We start with a 123-residue nanobody modelled against the bacterial UPF0235 protein A2311_02540, its CDR loops lying across a helix, the neighbouring strands and their loops. Whenever we call a design a better or poorer binder, that judgement, like the structure behind it, comes from computation and not from experiment.

Here is the target: MKIEIKVIPNAKRNKIVPLDGSQGYKVYLTAPAVDGKANQALIAFLAEHFQTKKSAVSILRGEKSRQKLIYVKIA

And here is the starting nanobody: AVQLQASGGGFVQPGGSLRLSCAASGFSSSRVNMGWFRQAPGKEREFVSAINGLSGRTYYADSVKGRFTISRDNSKNTVYLQMNSLRAEDTATYYCAASLELLARRPEEYEYWGQGTQVTVSS

The two are predicted to dock like this:
Amino acid sequence: MKIEIKVIPNAKRNKIVPLDGSQGYKVYLTAPAVDGKANQALIAFLAEHFQTKKSAVSILRGEKSRQKLIYVKIA
Amino acid sequence: AVQLQASGGGFVQPGGSLRLSCAASGFSSSRVNMGWFRQAPGKEREFVSAINGLSGRTYYADSVKGRFTISRDNSKNTVYLQMNSLRAEDTATYYCAASLELLARRPEEYEYWGQGTQVTVSS
């Protein structure tokens, strides 16, 4: 499945909520937006959320952007 | 306005079944975490079941696993709780709730609450 994600780094805690006015989601991450740490945290958080492996979660677009298109491989 | 309307409660004998419904309005139930809670007299409100809007995964308290099933009908913006093999200890007021946080389990994590529907299991 493909998911549009807006990443909010440096948050007080990790959470995921729907975006207003779109089909996408806002993901809050405690990780900083440096050296790919936010991307690593996003992949780990989504893998936990879907109860799957990190390898099943990939960034299709926007790897260097807070606006991302994510793919989750569903069994 | 955001509203949750629970229905389907009633009287049933032990071993019987009931199906609760929670109709949502003012938001899409398929975009949030929808949950069922219950409260017996003199007890704290406790988690029963939830369905995650994004993943579609379902979650159950240990006391109801194998007996209760949460499901949804997105075309009706409605969540259901099928309760089978009911026992006296299932007697409680049942509440439907919604959280924008898609991993919510605790009552304090839910922003929207419906009116309760009474379930009474007695001989």

Numbering runs sequentially along each chain, without an antibody scheme. In CDR1, R31 hydrogen-bonds to the target's backbone at L19, S22, Q23 and G24. In CDR2, N52, L54, S55 and R57 gather around target H49, F50 and Q51, where the helix ends. CDR3, from L100 to L103, spans target R13, the strand carrying I16 and P18, and the helix. We compare each variant with its parent, the best design so far.

L54V is predicted to impair binding. The parent's leucine rests against target I3, Y25 and F50, a largely hydrophobic patch, while the valine variant cannot be placed reliably. Valine is shorter and may not reach that patch, so L54 stays.

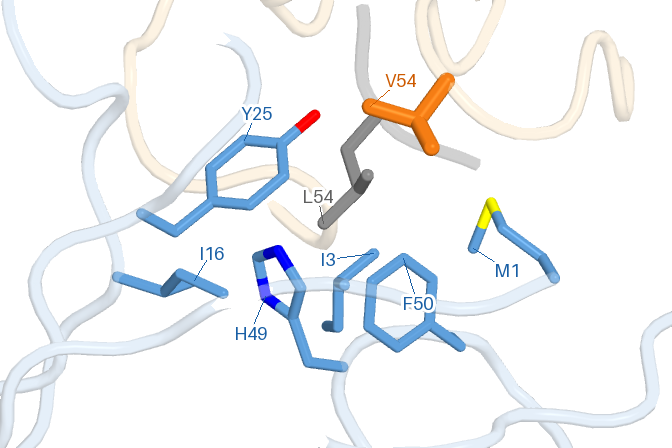
L54V is shown with the old side chain in gray, the new one in orange and target residues, including I3, Y25 and F50, in blue. These views use one predicted model apiece and draw its polar contacts as dashes; the text follows the consensus of the predictions, so the two can differ.

Combining L54I with L100V gives a poorer predicted binder. In the parent, L54 fills that same patch and L100 leans on target P18; the variant has no dependable pose. Both new side chains branch close to the backbone, which may spoil the fit, but we cannot separate their effects. Neither is kept.

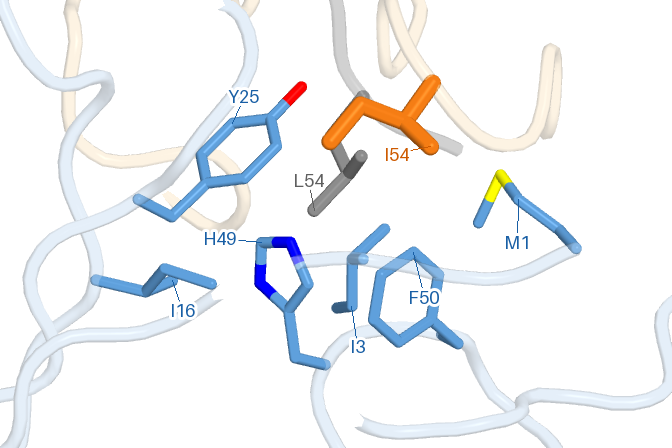
L54I is shown beside target I3, Y25 and F50.

L103D, in CDR3, is predicted to improve binding greatly. Leucine lay against F45 and H49 on the target helix, whereas aspartate forms a hydrogen bond with that histidine. A carboxylate is a natural partner for a histidine ring, which may help in this setting. This variant becomes the parent.

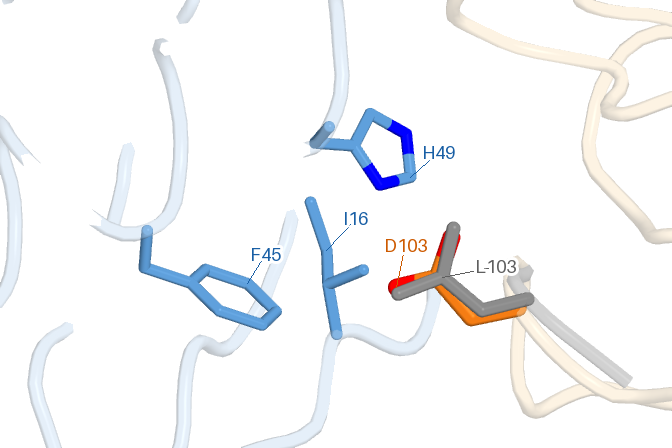
L103D is shown with target I16, F45 and H49.

With D103N, we get a poorer predicted binder. The hydrogen bond to target H49 disappears, and asparagine only grazes target N14, K15 and I16. The side chains are nearly the same size, which suggests that the neutral amide is a less suitable partner here. D103 stays.

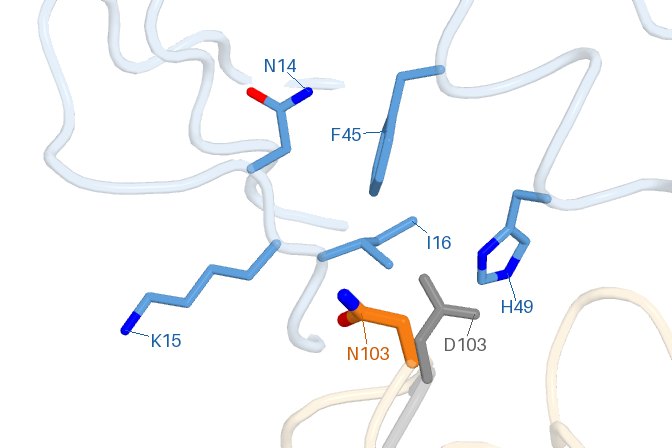
D103N appears among target N14, K15, I16 and H49.

D103M is predicted to impair binding. Methionine lies against target F45 but gives up the bond to target H49. Over in CDR1, R31 also loses the hydrogen bond and packing it has with target Y25 in the parent, so the longer side chain may shift how the nanobody sits. We keep aspartate.

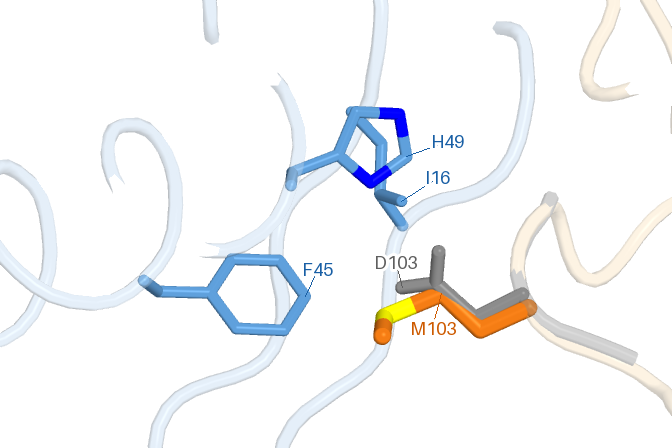
D103M is drawn with target I16, F45 and H49.

L102I makes a far poorer predicted binder. L102 nestles among target I16, Y25 and H49, and its backbone hydrogen-bonds to that of target I16. With isoleucine, no convincing pose emerges. Moving the branch nearer the main chain may disturb both the packing and the backbone pairing, so leucine remains.

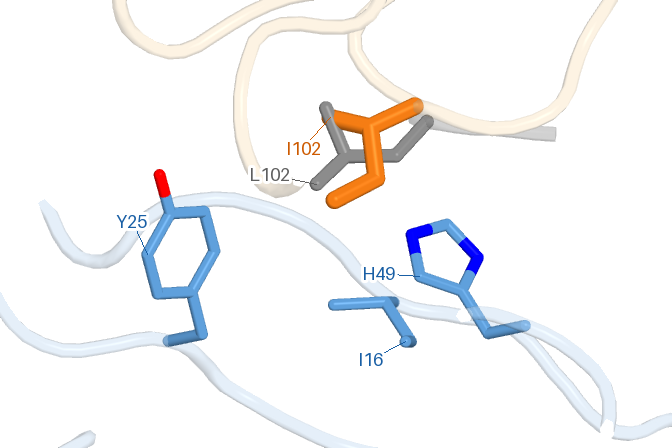
L102I is shown among target I16, Y25 and H49.

E101G is predicted to impair binding severely. The glutamate forms a salt bridge with target R13 and lies along target K15; with glycine, the nanobody's placement becomes uncertain. Glycine removes the charge facing these basic residues and may also loosen CDR3. The parent stands.

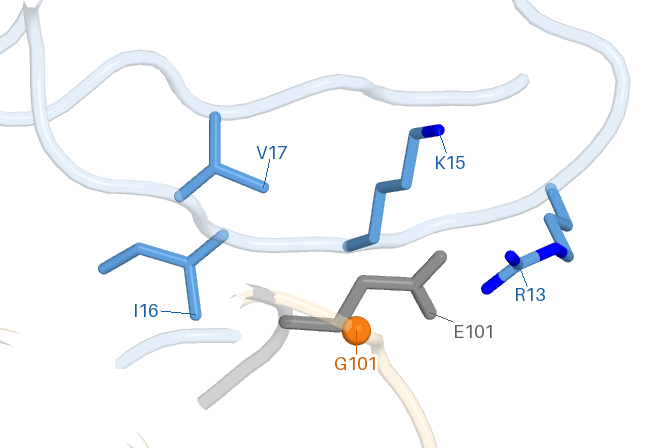
E101G is laid onto the parent's pose beside target R13 and K15.

E101D yields a better predicted binder. Aspartate keeps the salt bridge to target R13 and the contact with target K15. Elsewhere, the binder's S55 gains a hydrogen bond to the backbone of target H49, while its L102 stops touching that histidine. The shorter acid may let the loops settle differently without giving up the charge pair. We carry D101 forward alongside D103.

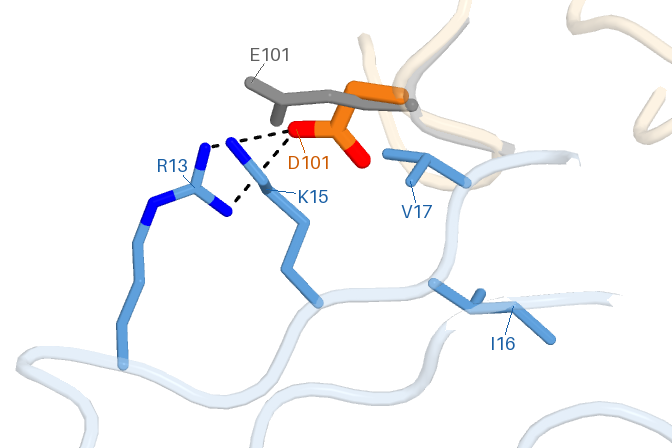
E101D is drawn beside target R13 and K15.

On this parent, D103L leaves predicted binding about the same. A hydrogen bond to target H49 is exchanged for packing against target F45. Notice that aspartate was far ahead of leucine when its neighbour was E101. Next to D101 that advantage is gone, so the value of a substitution depends on its surroundings. The parent keeps D103.

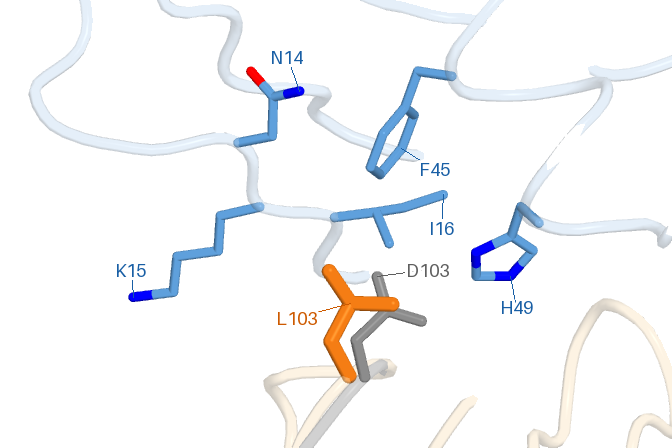
D103L appears with target I16, F45 and H49.

D103N, now in the presence of D101, is predicted to impair binding. This time both aspartate and asparagine hydrogen-bond to target H49, so the contacts do not explain the difference. A neutral partner might make that bond weaker, but this is an inference. D103 is retained.

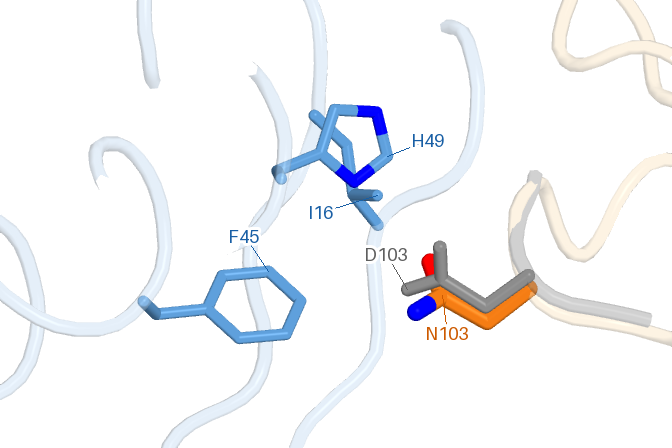
D103N is shown with target I16, F45 and H49.

Back in CDR2, L54D produces a much poorer predicted binder. Leucine's packing against target I3, Y25 and F50 gives way to a complex with no reliable arrangement. Burying a charge against those side chains is probably costly, and aspartate also lacks leucine's bulk. We stay with L54.

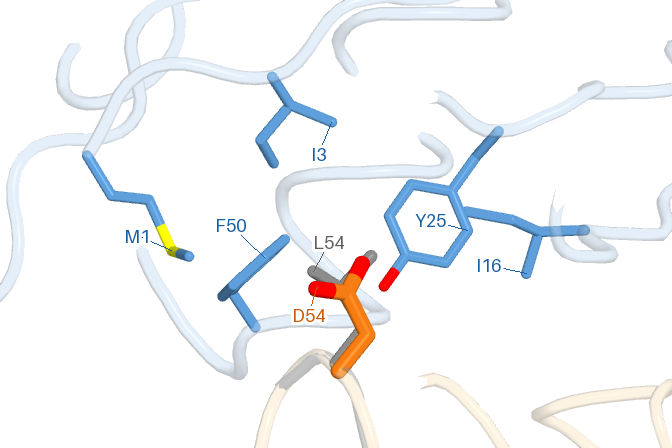
L54D is laid onto the parent's pose near target I3, Y25 and F50.

R57H makes little difference to predicted binding. In the parent, arginine hydrogen-bonds to the backbone of target E48 and rests on target Q51. Histidine bonds to the backbone of target F50 instead, and touches both that residue and target Q51. One set of contacts seems to stand in for the other, and R57 remains.

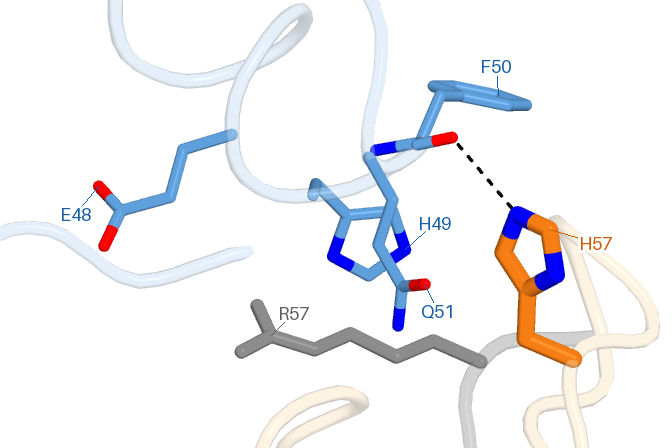
R57H is drawn with target E48, F50 and Q51.

Together, R31D and N52S are predicted to impair binding sharply. The parent's R31 lies against target P18, Q23 and Y25, bonding to that tyrosine and to the nearby loop backbone, while its N52 bonds to and rests on target H49. The variant finds no trustworthy pose. Aspartate lacks arginine's reach and hydrogen-bond donors, and serine may be too short, but either substitution or both could be responsible. Both are dropped.

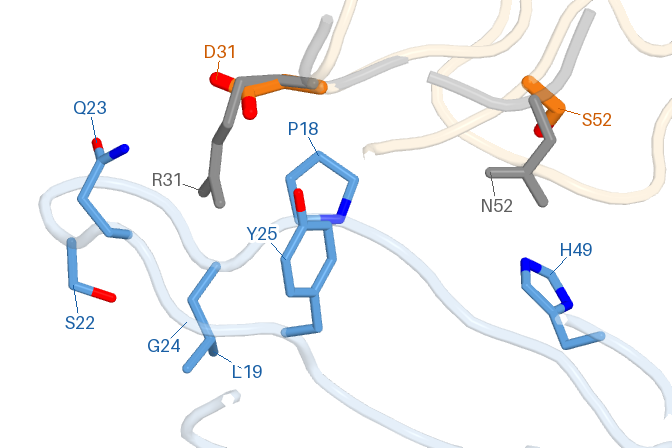
R31D and N52S are laid onto the parent's pose with target P18, L19, S22 to Y25, and H49.

S55K gives a far poorer predicted binder. The small serine sits against target H49 and F50 and bonds to the histidine's backbone. With lysine, the model cannot settle on a placement, perhaps because the end of the helix leaves little room for a long, charged side chain. Serine stays.

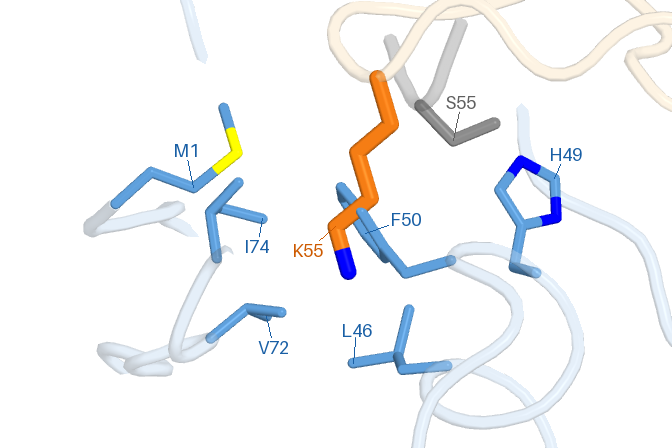
S55K is laid onto the parent's pose near target L46, H49, F50, V72 and I74.

N52D is predicted to improve binding. Like asparagine, aspartate hydrogen-bonds to target H49 and rests against it, while the binder's S55 loses its bond to that residue's backbone. The contacts alone do not account for the gain, though a negative charge may suit the histidine better. D52 joins D101 and D103 in the parent.

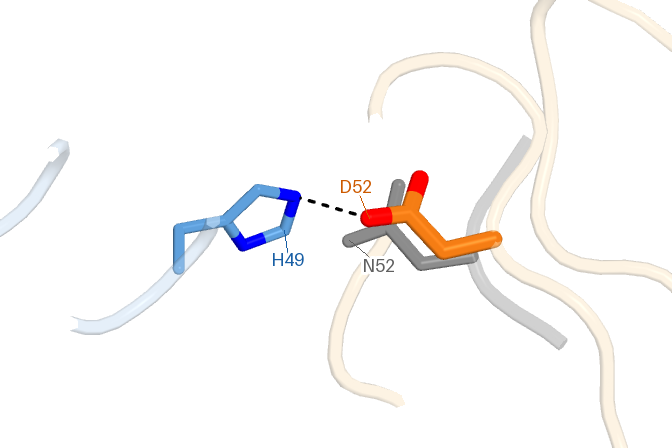
N52D is shown beside target H49.

Pairing N33L with D103L gives a better predicted binder. Position 33, in CDR1, makes no lasting target contact before or after. At 103, the hydrogen bond to target H49 is replaced by packing against target N14, I16 and F45. Elsewhere in the binder, R57 gains a salt bridge to target E48, S55 gains packing against target H49, and L54 loses touch with target I3. R31 swaps its hydrogen bond to target Y25 for one made through its own backbone. The interface appears to resettle, but we cannot credit either substitution alone, since neither is tried singly on this parent. Both are carried forward.

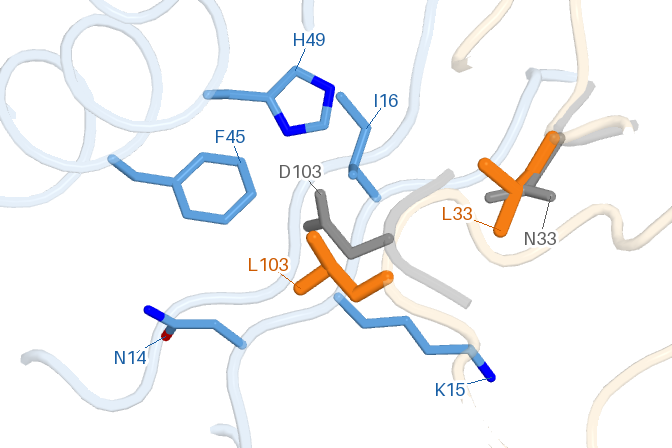
The N33L and D103L variant is shown near target N14, I16, F45 and H49.

That variant is the best of the series and a far better predicted binder than the start. It carries N33L, N52D and E101D, with leucine back at 103.

Here is its sequence: AVQLQASGGGFVQPGGSLRLSCAASGFSSSRVLMGWFRQAPGKEREFVSAIDGLSGRTYYADSVKGRFTISRDNSKNTVYLQMNSLRAEDTATYYCAASLDLLARRPEEYEYWGQGTQVTVSS

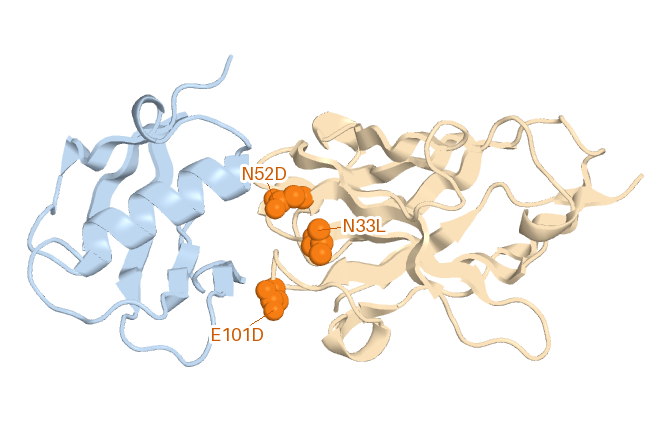
The whole final complex shows the target in pale blue, the binder in pale orange and the side chains that differ from the start as orange spheres.

So what does this target want from a binder? The predictions favor short acids at 101, facing target R13 and K15, and at 52, facing target H49. They favor leucine at 54, against target Y25 and F50, and at 102, where the backbone pairs with target I16. The best design also keeps a small serine at 55 and an arginine at 31 along the target's loop backbone, although R31 is never changed alone.

There is more freedom at 57, where arginine and histidine fare alike. At 103, aspartate or leucine can serve depending on the other residues, and the best design pairs L103 with L33. The predictions steer us away from asparagine or methionine at 103, valine or aspartate at 54, isoleucine at 102, lysine at 55 and glycine in place of the acid at 101.